Scientist: Our target is a bacterial methylated-DNA--protein-cysteine methyltransferase: MQYTAHYNSPFGSMTLASDGTALVGLWFDGQKYFAATLEEEHKQKSLPVFQETCRWLDLYFSGKKPDFLPSLAPKATPFRQKVWDVLLSIPYGETITYGEIARRIGMEKAAHAVGGAVAHNPISVIVPCHRVVGTSGSLTGYADGIDKKVQLLTLEGVDMTQFFMP

The starting binder is a nanobody: QVQLVESGGGLVQAGGSLRLSCGASGTTFIAIDMGWYRQASGKQRELVASILLTGIAKYADSVKGRFTISRDNAKNTVYLQMNSLKPEDTAVYYCKALLIRGSGIYDYWGQGTQVTVSS

Here is the predicted structure of the unmutated complex.
């Protein structure tokens, strides 16, 4: 049984999902792969993990770096888990490349496969796939559109003039 | 050609108020971020306030509670309401806008407007 909640962000409405104790999904409504990992059997419910996630999102969208992390339990293959663990290590206001992720997981030639794992991130913003860019400064893409990626990075104080739209 | 034009600067007594405005022309795109920077004589240019197209604003510590940034997206215009002005606020104030243009992402700067606060 999974549970859901709603959050209205300045960047668009969002849907949260939980297994009862940990966050398993967080999506902008209408994004690519929206709710792809959400079980068919689910219902809306108020949960402590949703309250904690909403506190995190409130801080983040106010332009502050949250200093805590809600409990996360996204389900994925071992490969995707390795990639998402590297995403979680990317500091607020910084970026890394797909190739650097591949290097960190011991698979230096797997940058294309890393791109697929990044795109299927089920916990938007908190697992910061928007902080991943191409080697030459290409913004590449984002599940809720590349303009959203620009807005998220700008909010975090990233110098956007070093990047370009693919 | 994208151009940023500031207005509203001038000479004011300490404790007074000024309202700066800056419009972006030569583009139909709404700026992702707009803001105000200032440069006092002999000092580096510093951020005063910035505001995202969503309305999220950030302020330098030195101006919090005294200055308010706002924007009108339909006019692609940013405003800075400056209250309780101090001599330390004396500077050239520059408008900045972040815009996507073709494949690039660019900062555009105004020519600056002088704000002088006398004691």
């Amino acid at each position: 049984m999974q549970y859901t909640a709603h959050y209205n962000s300045p960047f668009g409405s969002m849907t949260l999902a939980s297994d009862g104790t940990a966050l398993v999904g967080l999506w902008f409504d209408g994004q690519k792969y929206f709710a792809a990992t959400l079980e068919e059997e689910h219902k809306q419910k108020s949960l402590p993990v949703f309250q904690e996630t909403c506190r995190w999102l409130d801080l983040y969208f106010s332009g502050k770096k949250p200093d805590f992390l809600p409990s996360l339990a996204p389900k994925a293959t071992p490969f995707r888990q390795k990639v998402w663990d590297v995403l979680l290590s990317i500091p607020y206001g910084e970026t890394i490349t797909y190739g650097e992720i591949a290097r960190r997981i011991g698979m230096e030639k797997a940058a294309h496969a890393v791109g697929g794992a990044v795109a299927h991130n089920p916990i938007s913003v908190i697992v910061p796939c928007h902080r991943v860019v191409g080697t030459s400064g290409s913004l590449t893409g984002y599940a809720d559109g590349i303009d959203k990626k620009v807005q998220l990075l700008t909010l975090e104080g990233v110098d956007m003039t070093q990047f370009f739209m693919p | 050609q994208v151009q940023l034009v500031e207005s509203g600067g001038g000479l004011v007594q300490a404790g007074g108020s000024l309202r700066l405005s800056c419009g972006a022309s030569g583009t139909t795109f709404i700026a992702i971020d707009m803001g105000w920077y200032r440069q006092a004589s002999g000092k580096q240019r510093e951020l005063v306030a910035s505001i995202l197209l969503t309305g999220i604003a950030k302020y330098a510590d030195s101006v919090k509670g005294r200055f308010t940034i706002s924007r009108d997206n339909a006019k692609n215009t940013v405003y800075l309401q400056m209250n309780s002005l101090k001599p330390e606020d004396t500077a050239v104030y520059y408008c900045k806008a972040l815009l996507i243009r073709g494949s690039g992402i660019y900062d555009y700067w105004g020519q600056g407007t002088q704000v002088t606060v006398s004691s």

Where do they meet?

Colleague: Numbering each chain sequentially, without an antibody scheme, the binder's CDR1 lies against target Val150 and Thr154. CDR2 covers Pro10, Phe11, Gly63 and Leu155, and CDR3 runs along Asp159, Met160, Thr161 and Met165. Every structure and outcome here is a computed view of the interface, not a laboratory measurement.

Scientist: What's the verdict on the binder replacements Ser103 to Arg and Asp107 to Lys?

Colleague: Favourable: predicted binding improves, and both are kept. Arg103 retains the backbone-to-backbone hydrogen bond with target Met165 and adds another bond to that backbone. Lys107 still rests on target Thr161 but removes a negative charge near Asp159. Binder Ile32 and Ile105 also gain contacts with target Gln151 and Val150, respectively. Either replacement could be responsible.

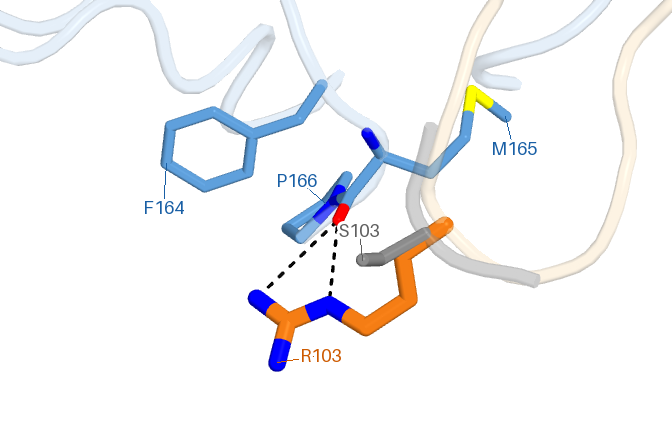
Ser103 to Arg beside target Phe164, Met165 and Pro166, with the old side chain gray, the new one orange and target residues blue. These views use one predicted model apiece and draw its polar contacts as dashes; the description keeps to bonds found in a majority of the models.

Scientist: Relative to this new parent sequence, is Thr54 to Val tighter or looser?

Colleague: Tighter, as modelled, and it carries forward. Valine keeps the contacts with target Pro10 and Phe11, and adds packing and a backbone hydrogen bond with Gln151. Exchanging a hydroxyl for a methyl probably suits those nonpolar rings.

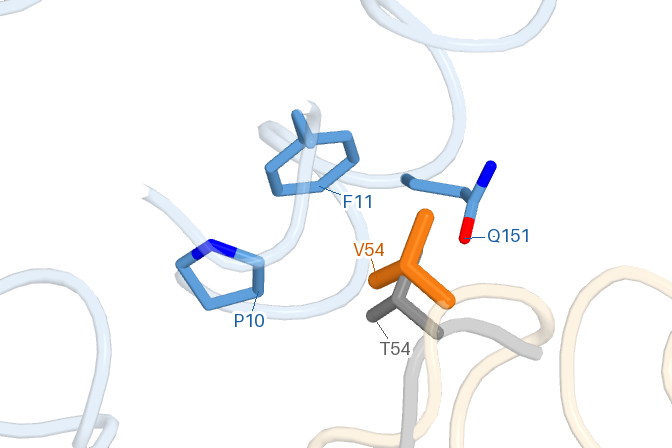
Thr54 to Val beside target Pro10, Phe11 and Gln151.

Scientist: How does binding shift, if at all, with Ile105 to Pro?

Colleague: Sharply downward in the prediction, so isoleucine stays. It lies against target Val150 and Met160, whereas the proline variant cannot be placed reliably. Proline restricts the backbone and lacks an amide hydrogen, so it may distort CDR3.

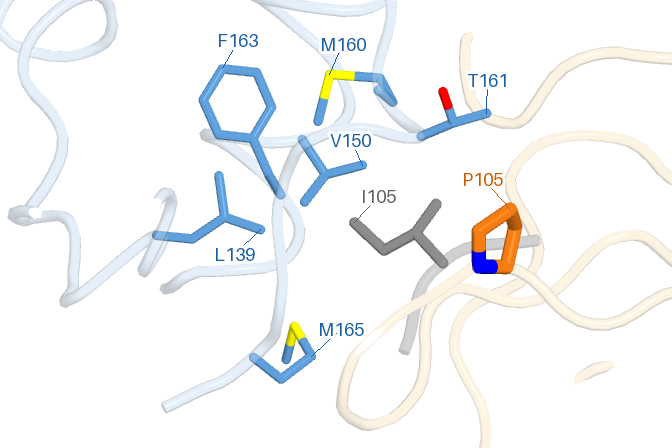
Ile105 to Pro near target Val150, Met160 and Met165.

Scientist: What's the verdict on Leu99 to Ile with Arg103 to Ser?

Colleague: Favourable: computed binding improves, making this the parent sequence. Ser103 gives up arginine's extra hydrogen bond but keeps the backbone pairing with target Met165. Neither residue at 99 touches the target consistently, though neighbouring Ile100 gains contact with target Val150. The loop may settle differently, but neither replacement can take sole credit.

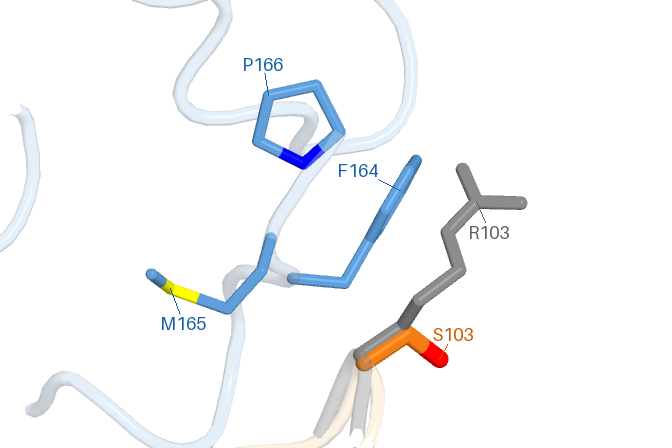
Arg103 to Ser beside target Phe164, Met165 and Pro166.

Scientist: Is Thr28 to Ser with Ser103 to Arg tighter or looser?

Colleague: Neither; predicted affinity roughly matches the parent sequence, which stays. Position 28 has no lasting target contact either way. Arg103 regains its extra bond to target Met165 and leans on Phe164, so added contacts need not bring a gain.

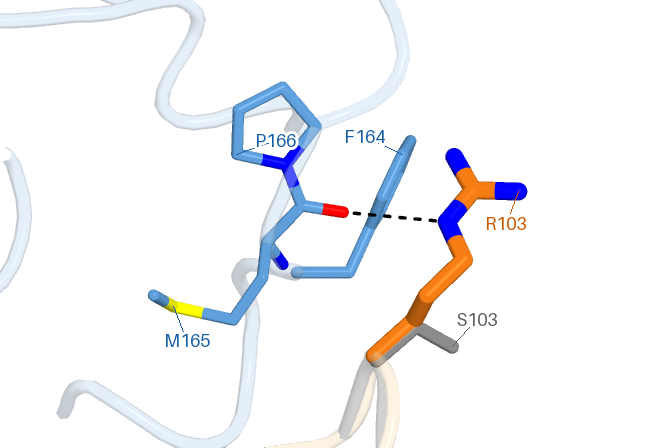
Ser103 to Arg beside target Phe164, Met165 and Pro166.

Scientist: Does Lys107 to Asp alone shift binding?

Colleague: Not appreciably, by prediction, and lysine stays. In the current parent sequence it forms a salt bridge with target Asp159. Aspartate loses that but still touches Thr161. The charge pairing apparently contributes little, perhaps because water competes for those groups.

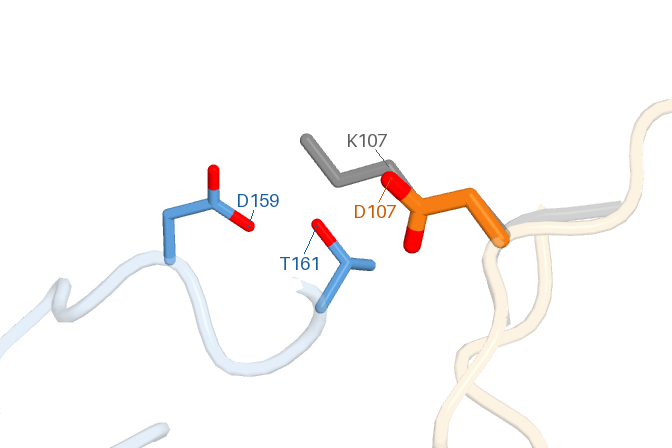
Lys107 to Asp beside target Asp159 and Thr161.

Scientist: And the verdict on Val54 to Asn with Ile105 to Ala?

Colleague: Unfavourable, with much weaker binding expected. Val54 meets target Pro10, Phe11 and Gln151, and Ile105 meets Met160, but this variant has no dependable bound arrangement. A polar amide at 54, lost bulk at 105, or both could be to blame.

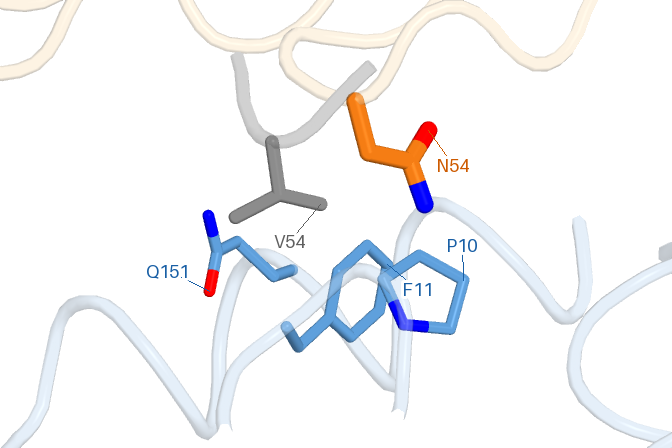
Val54 to Asn beside target Pro10, Phe11 and Gln151.

Scientist: Is Leu52 to Ser tighter or looser than the parent sequence?

Colleague: Far looser, as computed. Leucine spans target Gln151, Thr154 and Leu155, while serine holds no consistent contact. Binder Ile32 and Leu53 also lose their hold on Gln151, although Lys58 gains packing against Leu155. Leucine's nonpolar bulk seems to seat its neighbours against this helix.

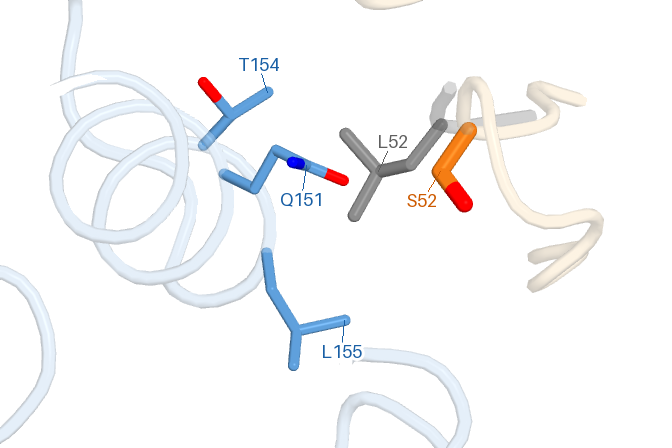
Leu52 to Ser beside target Gln151, Thr154 and Leu155.

Scientist: How does binding shift when Thr28 to Ser accompanies Lys107 to Asp?

Colleague: Predicted binding hardly moves, and neither is adopted. Position 28 still makes no stable contact, and Asp107 keeps target Thr161 while losing the bridge to Asp159. Both replacements again look tolerated.

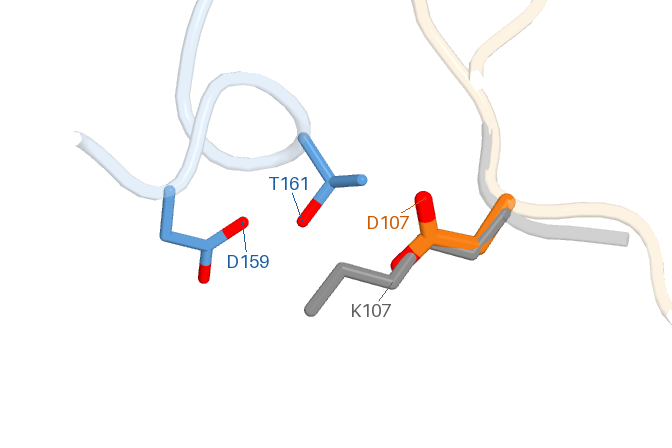
Lys107 to Asp with target Asp159 and Thr161.

Scientist: What's the verdict on Ile56 to Leu with Ile105 to Thr?

Colleague: Strongly unfavourable for modelled binding. Ile56 nestles among target Pro10, Phe11, Phe61 and Leu155, and Ile105 touches Met160, but the variant's position on the target is uncertain. Leucine moves a branch point and threonine is smaller and more polar, so either might spoil a nonpolar fit.

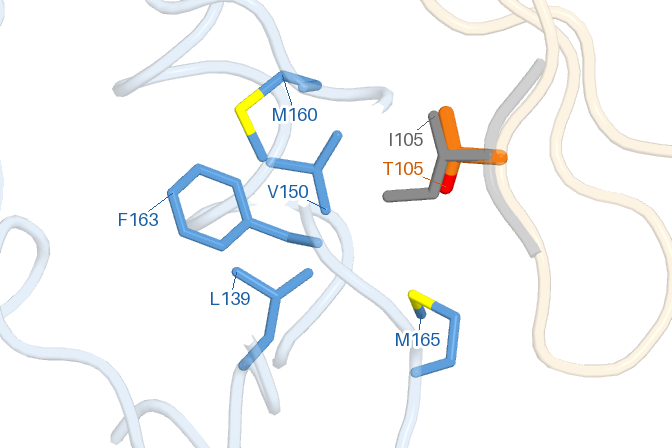
Ile105 to Thr, overlaid on the parent sequence's pose, near target Val150, Met160 and Met165.

Scientist: Tighter or looser with Val54 to Thr and Lys58 to Tyr?

Colleague: Much looser, the prediction says, with no trustworthy placement. Threonine undoes the earlier gain beside target Pro10, Phe11 and Gln151. Lys58 lies against target Gly63 and hydrogen-bonds to the Leu155 backbone, which a rigid aromatic side chain may be unable to mimic. Their shares of the loss are unknown.

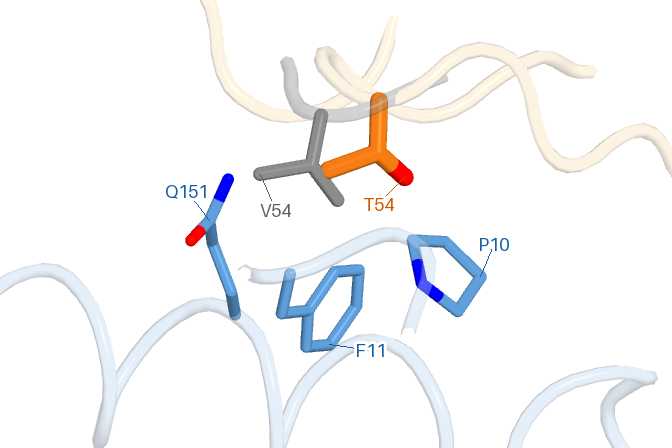
Val54 to Thr beside target Pro10, Phe11 and Gln151.

Scientist: How does binding respond to Ile32 to Gln with Leu53 to Gln?

Colleague: It is predicted to fall steeply. Gln32 keeps target Val150 but loses Gln151. Gln53 only grazes Gln151, where leucine offered packing and a backbone hydrogen bond. Binder Leu52 and Val54 lose their Gln151 contacts too, suggesting that this cluster works as a unit.

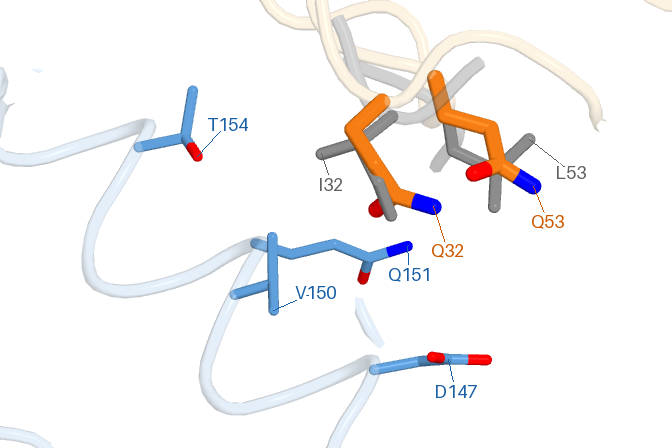
Ile32 to Gln and Leu53 to Gln beside target Asp147, Val150, Gln151 and Thr154.

Scientist: What's the verdict on Gly102 to Ala with Ser103 to Met?

Colleague: Unfavourable, with weaker predicted binding. Position 102 still just brushes target Met165, and 103 keeps its backbone bond there, so the contacts don't explain the decline.

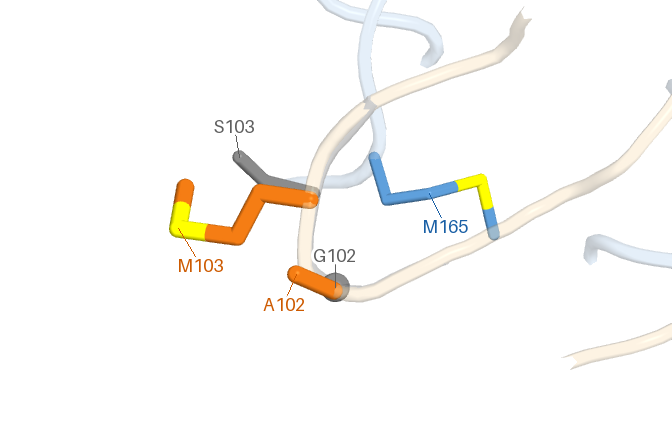
Gly102 to Ala and Ser103 to Met beside target Met165.

Scientist: Is Lys58 to Tyr with Lys107 to His tighter or looser?

Colleague: Far looser, as modelled. Tyr58 loses target Gly63 and Leu155, and binder Ile56 slips off Phe11. His107 keeps target Thr161 without the Asp159 bridge. Since losing that bridge was tolerated before, tyrosine is the likelier cause, though it isn't tested alone.

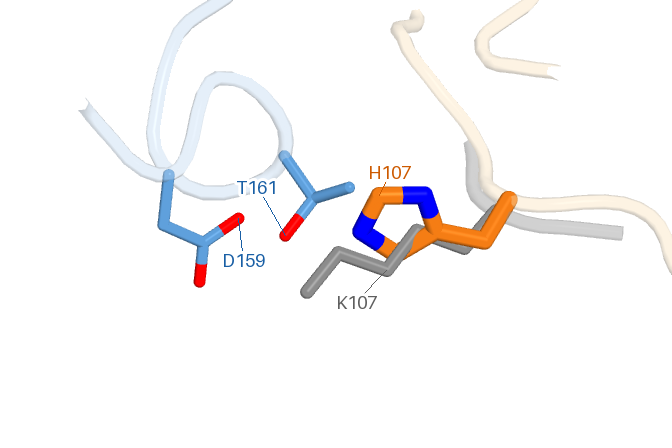
Lys107 to His beside target Asp159 and Thr161.

Scientist: Does binding shift with Leu53 to Asp and Val54 to Thr?

Colleague: Computed binding shifts far downward. Asp53 hydrogen-bonds to target Gln151 but loses leucine's packing and backbone bond, while Thr54 retains only Phe11. Binder Ile32 and Leu52 trade Gln151 for Thr154 and Phe11, respectively, and Ile100 leaves target Val150. The more polar pair seems to unsettle the fit.

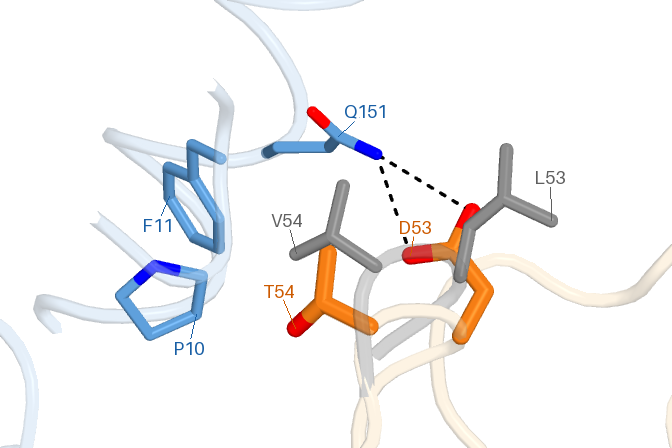
Leu53 to Asp and Val54 to Thr beside target Pro10, Phe11 and Gln151.

Scientist: What's the verdict on Asp33 to Tyr with Ile105 to Val?

Colleague: Unfavourable, with much weaker binding predicted. Asp33 touches target Thr154 and Ile105 touches Met160, but no convincing complex emerges for the variant. Tyrosine might crowd the helix, or the shorter valine might not reach Met160.

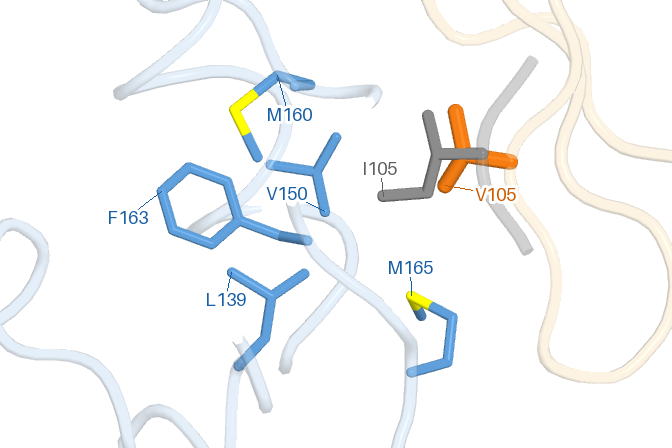
Ile105 to Val, overlaid on the parent sequence's pose, near target Val150, Met160 and Met165.

Scientist: Which design comes out best?

Colleague: The one carrying Thr54 to Val, Leu99 to Ile and Asp107 to Lys, with serine restored at 103: QVQLVESGGGLVQAGGSLRLSCGASGTTFIAIDMGWYRQASGKQRELVASILLVGIAKYADSVKGRFTISRDNAKNTVYLQMNSLKPEDTAVYYCKALIIRGSGIYKYWGQGTQVTVSS

Its predicted binding is far better than the starting design's, and its interface is modelled with confidence.

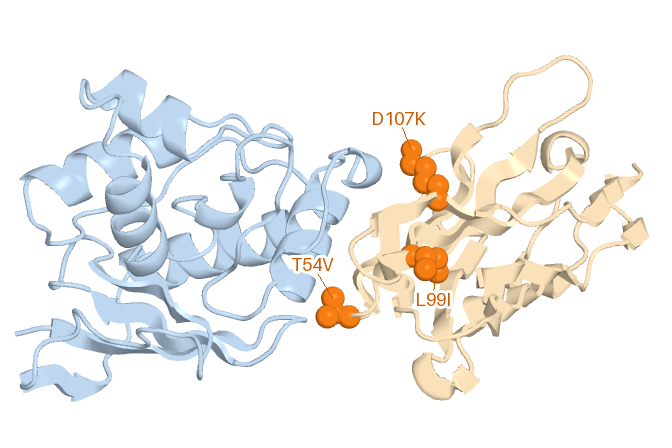
The whole final complex, with the target pale blue, the binder pale orange and side chains that differ from the start as orange spheres.

Scientist: So what does this target want from a binder?

Colleague: The predictions favour a nonpolar CDR2 face over target Pro10, Phe11 and the helix bearing Gln151 and Leu155. Single replacements support binder Leu52 over serine and Val54 over threonine. Paired replacements suggest, less firmly, keeping aliphatic Ile32, Leu53 and Ile56, compact Asp33, and Lys58 for its bond to the target backbone.

In CDR3, they favour Ile105 against target Met160, since every variant altering it fares far worse, though only proline is tested alone. Binder Leu98 and Ile100 supply further nonpolar contacts but are never varied. Position 103 bonds through its backbone, so serine suffices, and 107 accepts either lysine or aspartate. The predictions discourage proline at 105, polar substitutes at 52 through 54 and, more tentatively, tyrosine at 33 or 58.